# Nanobody edits against a peptidase A2 domain-containing protein

The binder covered a surface made mostly of β-strands, bordered by loops and a stretch of helix, where several histidines lay among hydrophobic and polar side chains. This surface belonged to a peptidase A2 domain-containing protein from an Acidobacteriota bacterium, and the binder was a 114-residue nanobody (VHH). All structures and binding effects were computed, not measured, and may be mistaken.

Target sequence: MAEQLTFDVKHIYPDDVDGITLEVILISGTTSTRTKAKLDCGADHCIFSREVGLKLGIDIESGLPKRMSSLTGTLDTFGHEITIQVAGIALHSVVYFAKHAGLPRNLLGRHGCIRQMFVGLVDYDNTLYLSPYSR

Starting binder: QVQLVETGGGLVQPGGSLRLSCTASGFDSNVFLTTWYRQAPGKQRELVAVIDLGFRYENYTDSVRGRFTISRDNTKNMVYLQMNSLKPEDTAVYYCNVYKPNSWGQGTQVTVSS

Numbering runs sequentially along each chain and follows no antibody scheme.

## N59S

In the binder's CDR2, N59 lay against target L64 and hydrogen-bonded to target Y96 and the backbone of P65. Swapped into the starting design, N59S severely impaired predicted binding. The variant could not be placed reliably on the target, perhaps because serine was too short to bridge both polar partners.

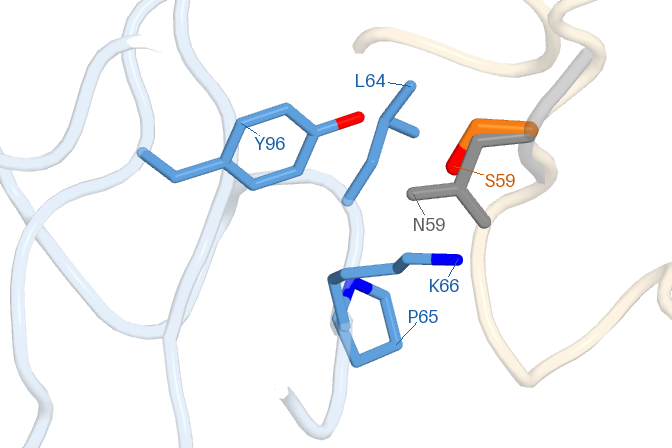
N59S laid onto the earlier pose, with the old side chain gray, the new one orange, and target L64, P65, K66 and Y96 blue. Here and below, any dashes link polar atoms that lie close in one sampled model; the text follows the consensus of the predictions, so the two can differ.

## D52L

Binder D52, also in CDR2, rested against and hydrogen-bonded to H111 in a target loop. D52L greatly weakened predicted binding, and no dependable pose emerged. Leucine resembles aspartate in shape but cannot accept a hydrogen bond from histidine, which probably explained the loss.

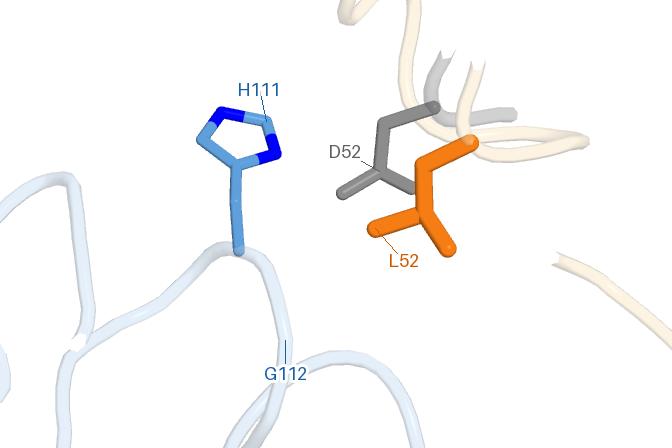
D52L beside target H111 and G112.

## L53N

L53 in the binder's CDR2 only grazed target R115. With L53N, the complex was predicted to be more stable, and this variant became the best design so far. N53 made no lasting target contact, but the backbone of neighboring G54 gained a hydrogen bond to target R115. The benefit may have come indirectly, from a shift in the loop.

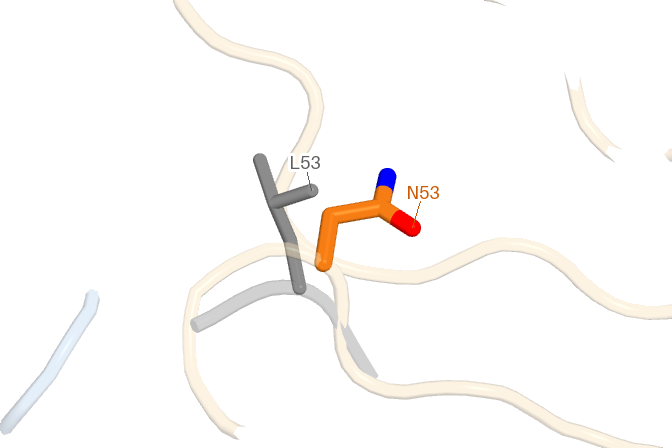
L53N, with no target residue near enough to be drawn.

## Y99F

Binder Y99, in CDR3, brushed target H92. As for Y99F, the variant was predicted to bind much like the best design so far, and it was not kept. F99 lightly touched target E81 and H92, suggesting that the tyrosine hydroxyl had contributed little.

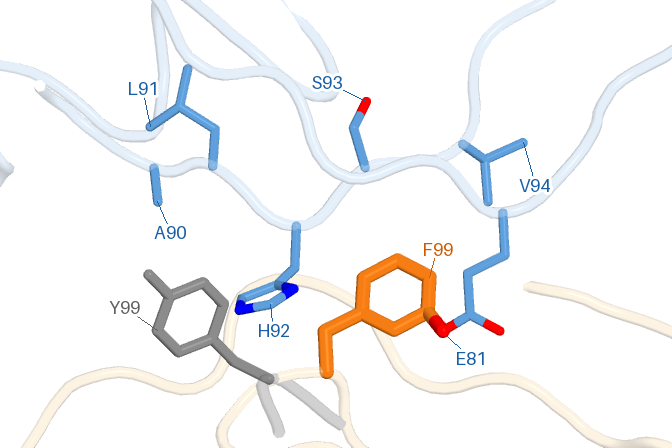
Y99F with target E81 and A90 through V94.

## N97S

At this stage, N97 in the binder's CDR3 had only marginal contact with target E81. Introduced into the best design so far, N97S hardly altered predicted binding, so asparagine stayed. S97 had no persistent target contact, and there was apparently little to lose.

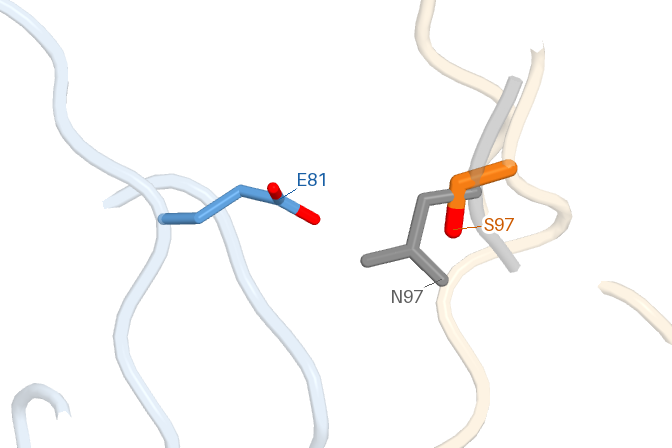
N97S near target E81.

## L33Q

L33 in the binder's CDR1 sat against the target strand residues S93 and V94. L33Q strengthened predicted binding and was carried forward, making L33Q/L53N the best design so far. Q33 still rested on S93 and added a hydrogen bond to the backbone of V94, although the bond from binder G54 to target R115 disappeared. Glutamine probably suited this spot because its amide could pair with a strand backbone group that leucine could only cover.

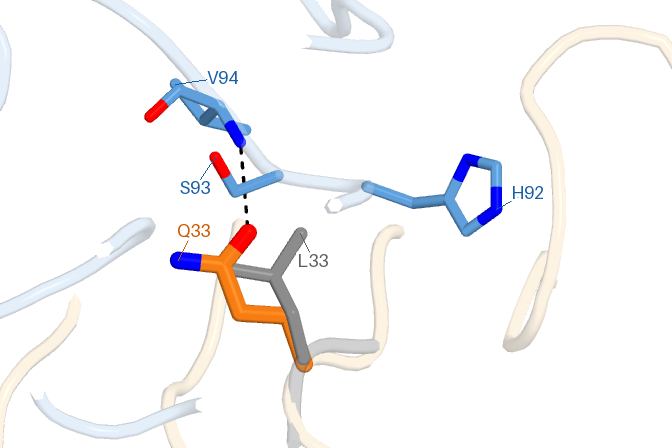
L33Q against target H92, S93 and V94.

## Y99W

Y99W enlarged the binder's CDR3 ring that skimmed target H92. With tryptophan, the modelled complex was about as stable as before, and the edit was dropped. W99 hydrogen-bonded to H92 through its own backbone, an interaction that needs no particular side chain, so the larger ring seemed to add little.

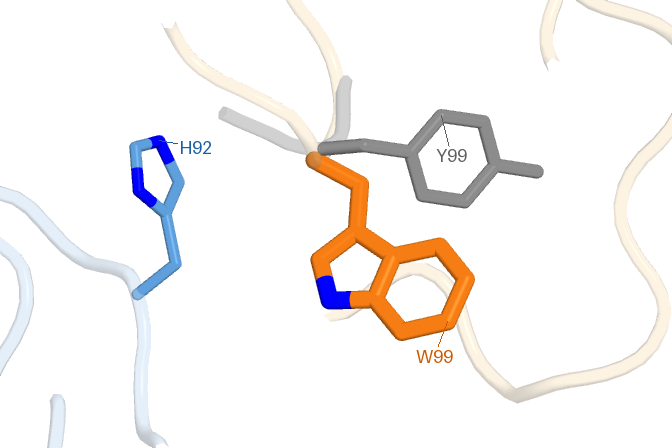
Y99W beside target H92.

## P101E

Binder P101, further along CDR3, made glancing contact with target E81 and T83. The P101E variant was expected to bind about as tightly as the best design so far and was not adopted. E101 just reached T83, while binder N30 gained a hydrogen bond to the backbone of target Y133. That extra bond brought no evident advantage.

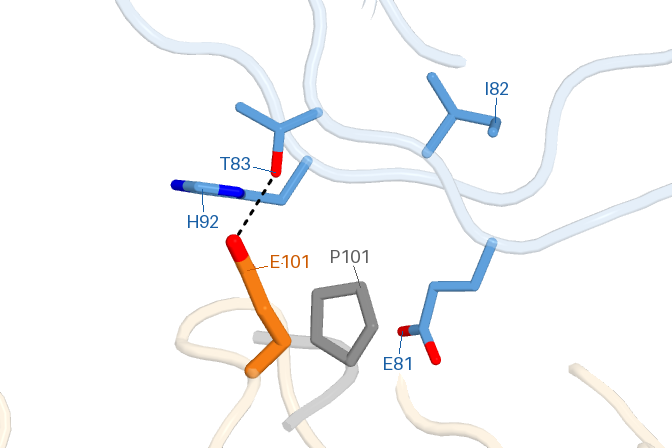
P101E with target E81, I82, T83 and H92.

## Q33I

Binder Q33 lay on target S93 and bonded to the V94 backbone. Placed in the best design so far, Q33I impaired predicted binding, so glutamine remained. I33 kept the S93 contact but lost the hydrogen bond. Elsewhere, binder Y57 stopped packing against target Y96, and binder N97 lost a hydrogen bond that it had by then formed with target E81. Both leucine and isoleucine fared worse than glutamine, which pointed to the amide as the useful feature.

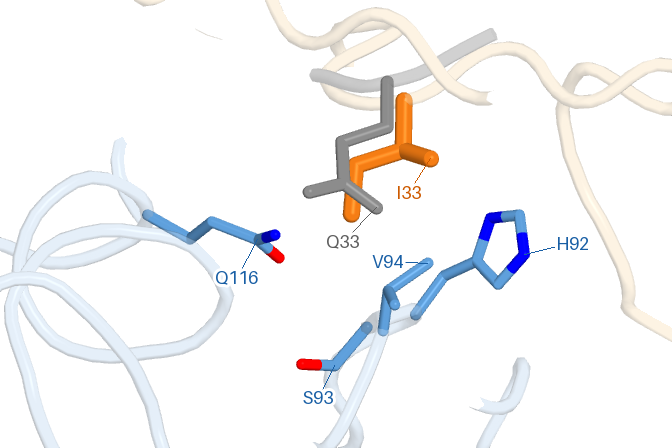
Q33I with target H92, S93, V94 and Q116.

## Y57R

Y57 in the binder's CDR2 nestled among target H45, Y96 and H111 and hydrogen-bonded to Y96. Y57R sharply weakened computed binding and was discarded. R57 formed a salt bridge with target D44 and still touched H111, but no longer engaged H45 or Y96. The new charge pair apparently could not replace a flat ring fitted among other rings, together with its hydrogen bond.

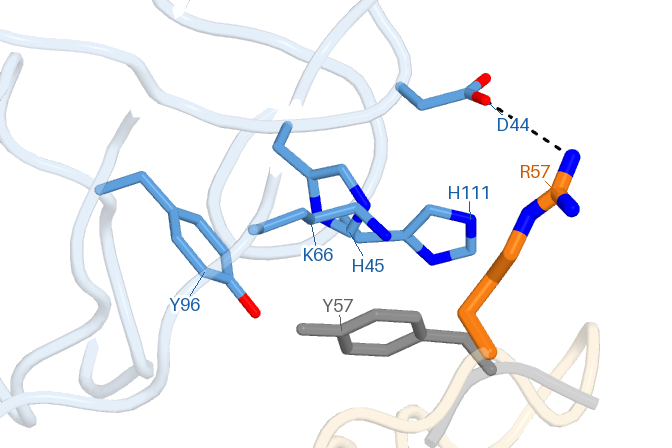
Y57R among target D44, H45, K66, Y96 and H111.

## V50S

Binder V50, in CDR2, pressed against the hydrophobic target residues L64 and V94. Once the binder acquired V50S, the complex was predicted to be far less stable, and valine was retained. No trustworthy pose was found. A small polar serine probably left this greasy patch poorly covered.

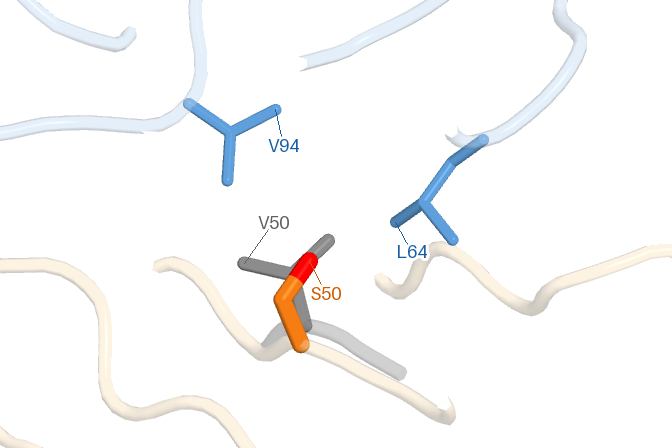
V50S laid onto the earlier pose, with target L64 and V94.

## N59S on L33Q/L53N

Binder N59 still touched target L64 and bonded to Y96 and the P65 backbone. In this background, the N59S variant was predicted to bind far more loosely than the best design so far and was rejected. It again lacked a reliable pose, suggesting that the edits carried forward had not eased the dependence on asparagine.

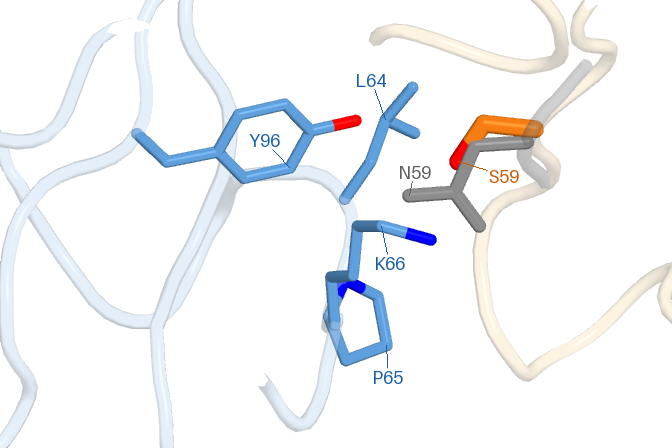
N59S laid onto the earlier pose, with target L64, P65, K66 and Y96.

## P101N

Binder P101 remained at the fringe of target E81 and T83. Swapping P101N into the best design so far made little difference to predicted binding, and proline stayed. N101 held no steady contact with the target. Together with the glutamate result, this suggested a peripheral, tolerant position.

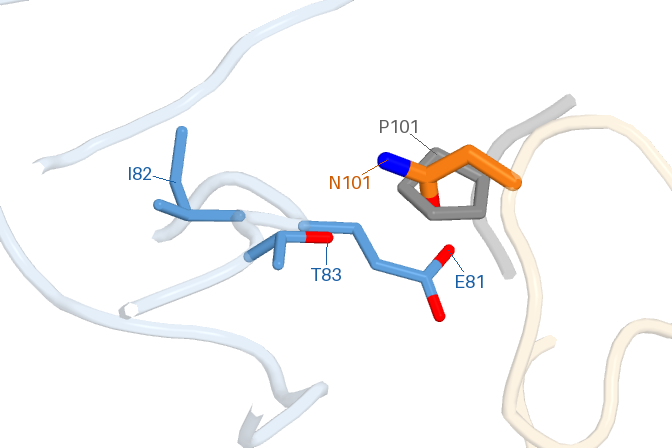
P101N near target E81, I82 and T83.

## N59V

N59V put a branched hydrophobic residue in place of the binder amide that contacted target L64, P65 and Y96. The edit greatly weakened predicted binding and was not kept. No convincing pose emerged. Valine might have suited L64, but its side chain could form neither hydrogen bond. Read alongside serine, it implied that both reach and polarity mattered.

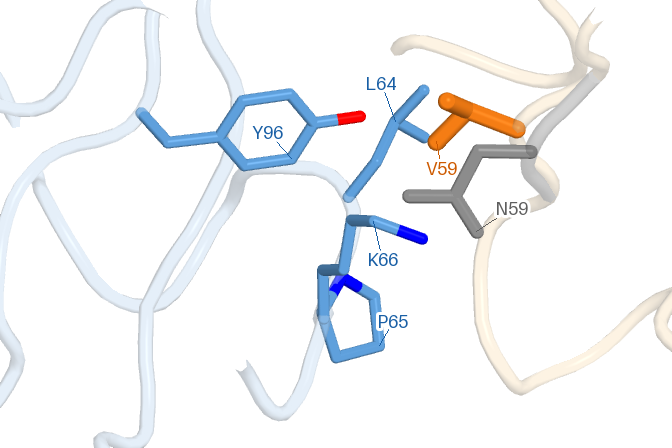
N59V laid onto the earlier pose, with target L64, P65, K66 and Y96.

## K100H

K100 in the binder's CDR3 scarcely touched target H92. With K100H, the complex was expected to be about as stable as before, so lysine was left in place. H100 found no regular partner on the target, and probably neither side chain did much at the interface.

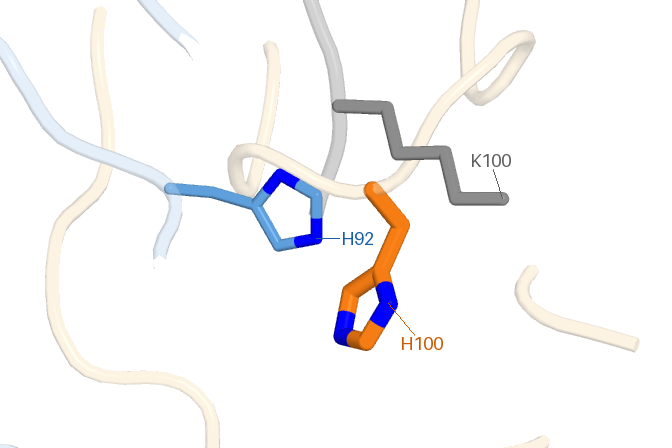
K100H near target H92.

## D52L on L33Q/L53N

Binder D52 had kept its packing and hydrogen bond with target H111. When D52L was repeated here, the variant was predicted to bind much more loosely than the best design so far and was set aside. Its placement was again uncertain, consistent with H111 needing a polar partner.

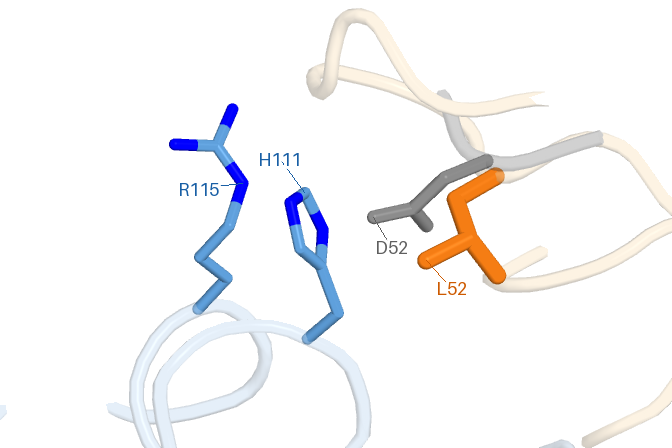
D52L laid onto the earlier pose, with target H111 and R115.

## L33Q/L53N and what the target favored

The best design overall was L33Q/L53N. It was predicted to bind better than the starting nanobody, with moderate confidence in the modelled interface.

Final binder: QVQLVETGGGLVQPGGSLRLSCTASGFDSNVFQTTWYRQAPGKQRELVAVIDNGFRYENYTDSVRGRFTISRDNTKNMVYLQMNSLKPEDTAVYYCNVYKPNSWGQGTQVTVSS

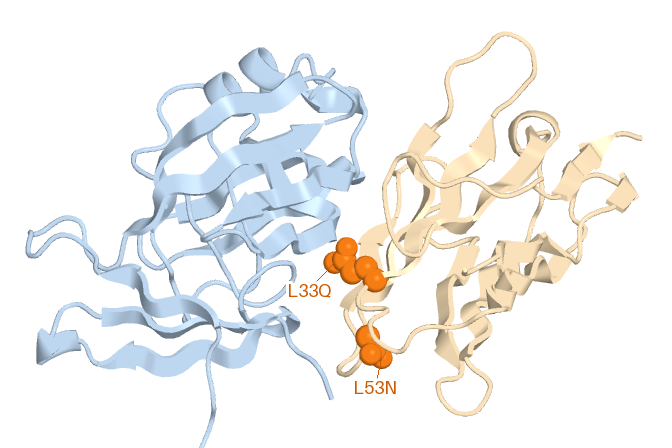
The final complex, with the target pale blue, the binder pale orange and the L33Q/L53N side chains as orange spheres.

The predictions favored an interface carried by the binder's CDR2. This meant a hydrophobic V50 over target L64 and V94, a hydrogen-bonding D52 at target H111, an aromatic Y57 among target H45, Y96 and H111, and an N59 amide linking target Y96 to the P65 backbone. They also preferred glutamine at binder position 33, within reach of the target's V94 backbone, and asparagine over leucine at position 53, for reasons the final contacts did not explain.

Binder F32, Y37, L47 and F55 also contacted the target but were never edited, so their importance remained untested. The CDR3 edits at positions 97, 99, 100 and 101 changed little, although N97 was tested only while its contact with target E81 was marginal. The predictions argued against making positions 33, 52 or 59 aliphatic, shrinking 50 or 59 to serine, or trading the ring at 57 for arginine, even to gain a salt bridge.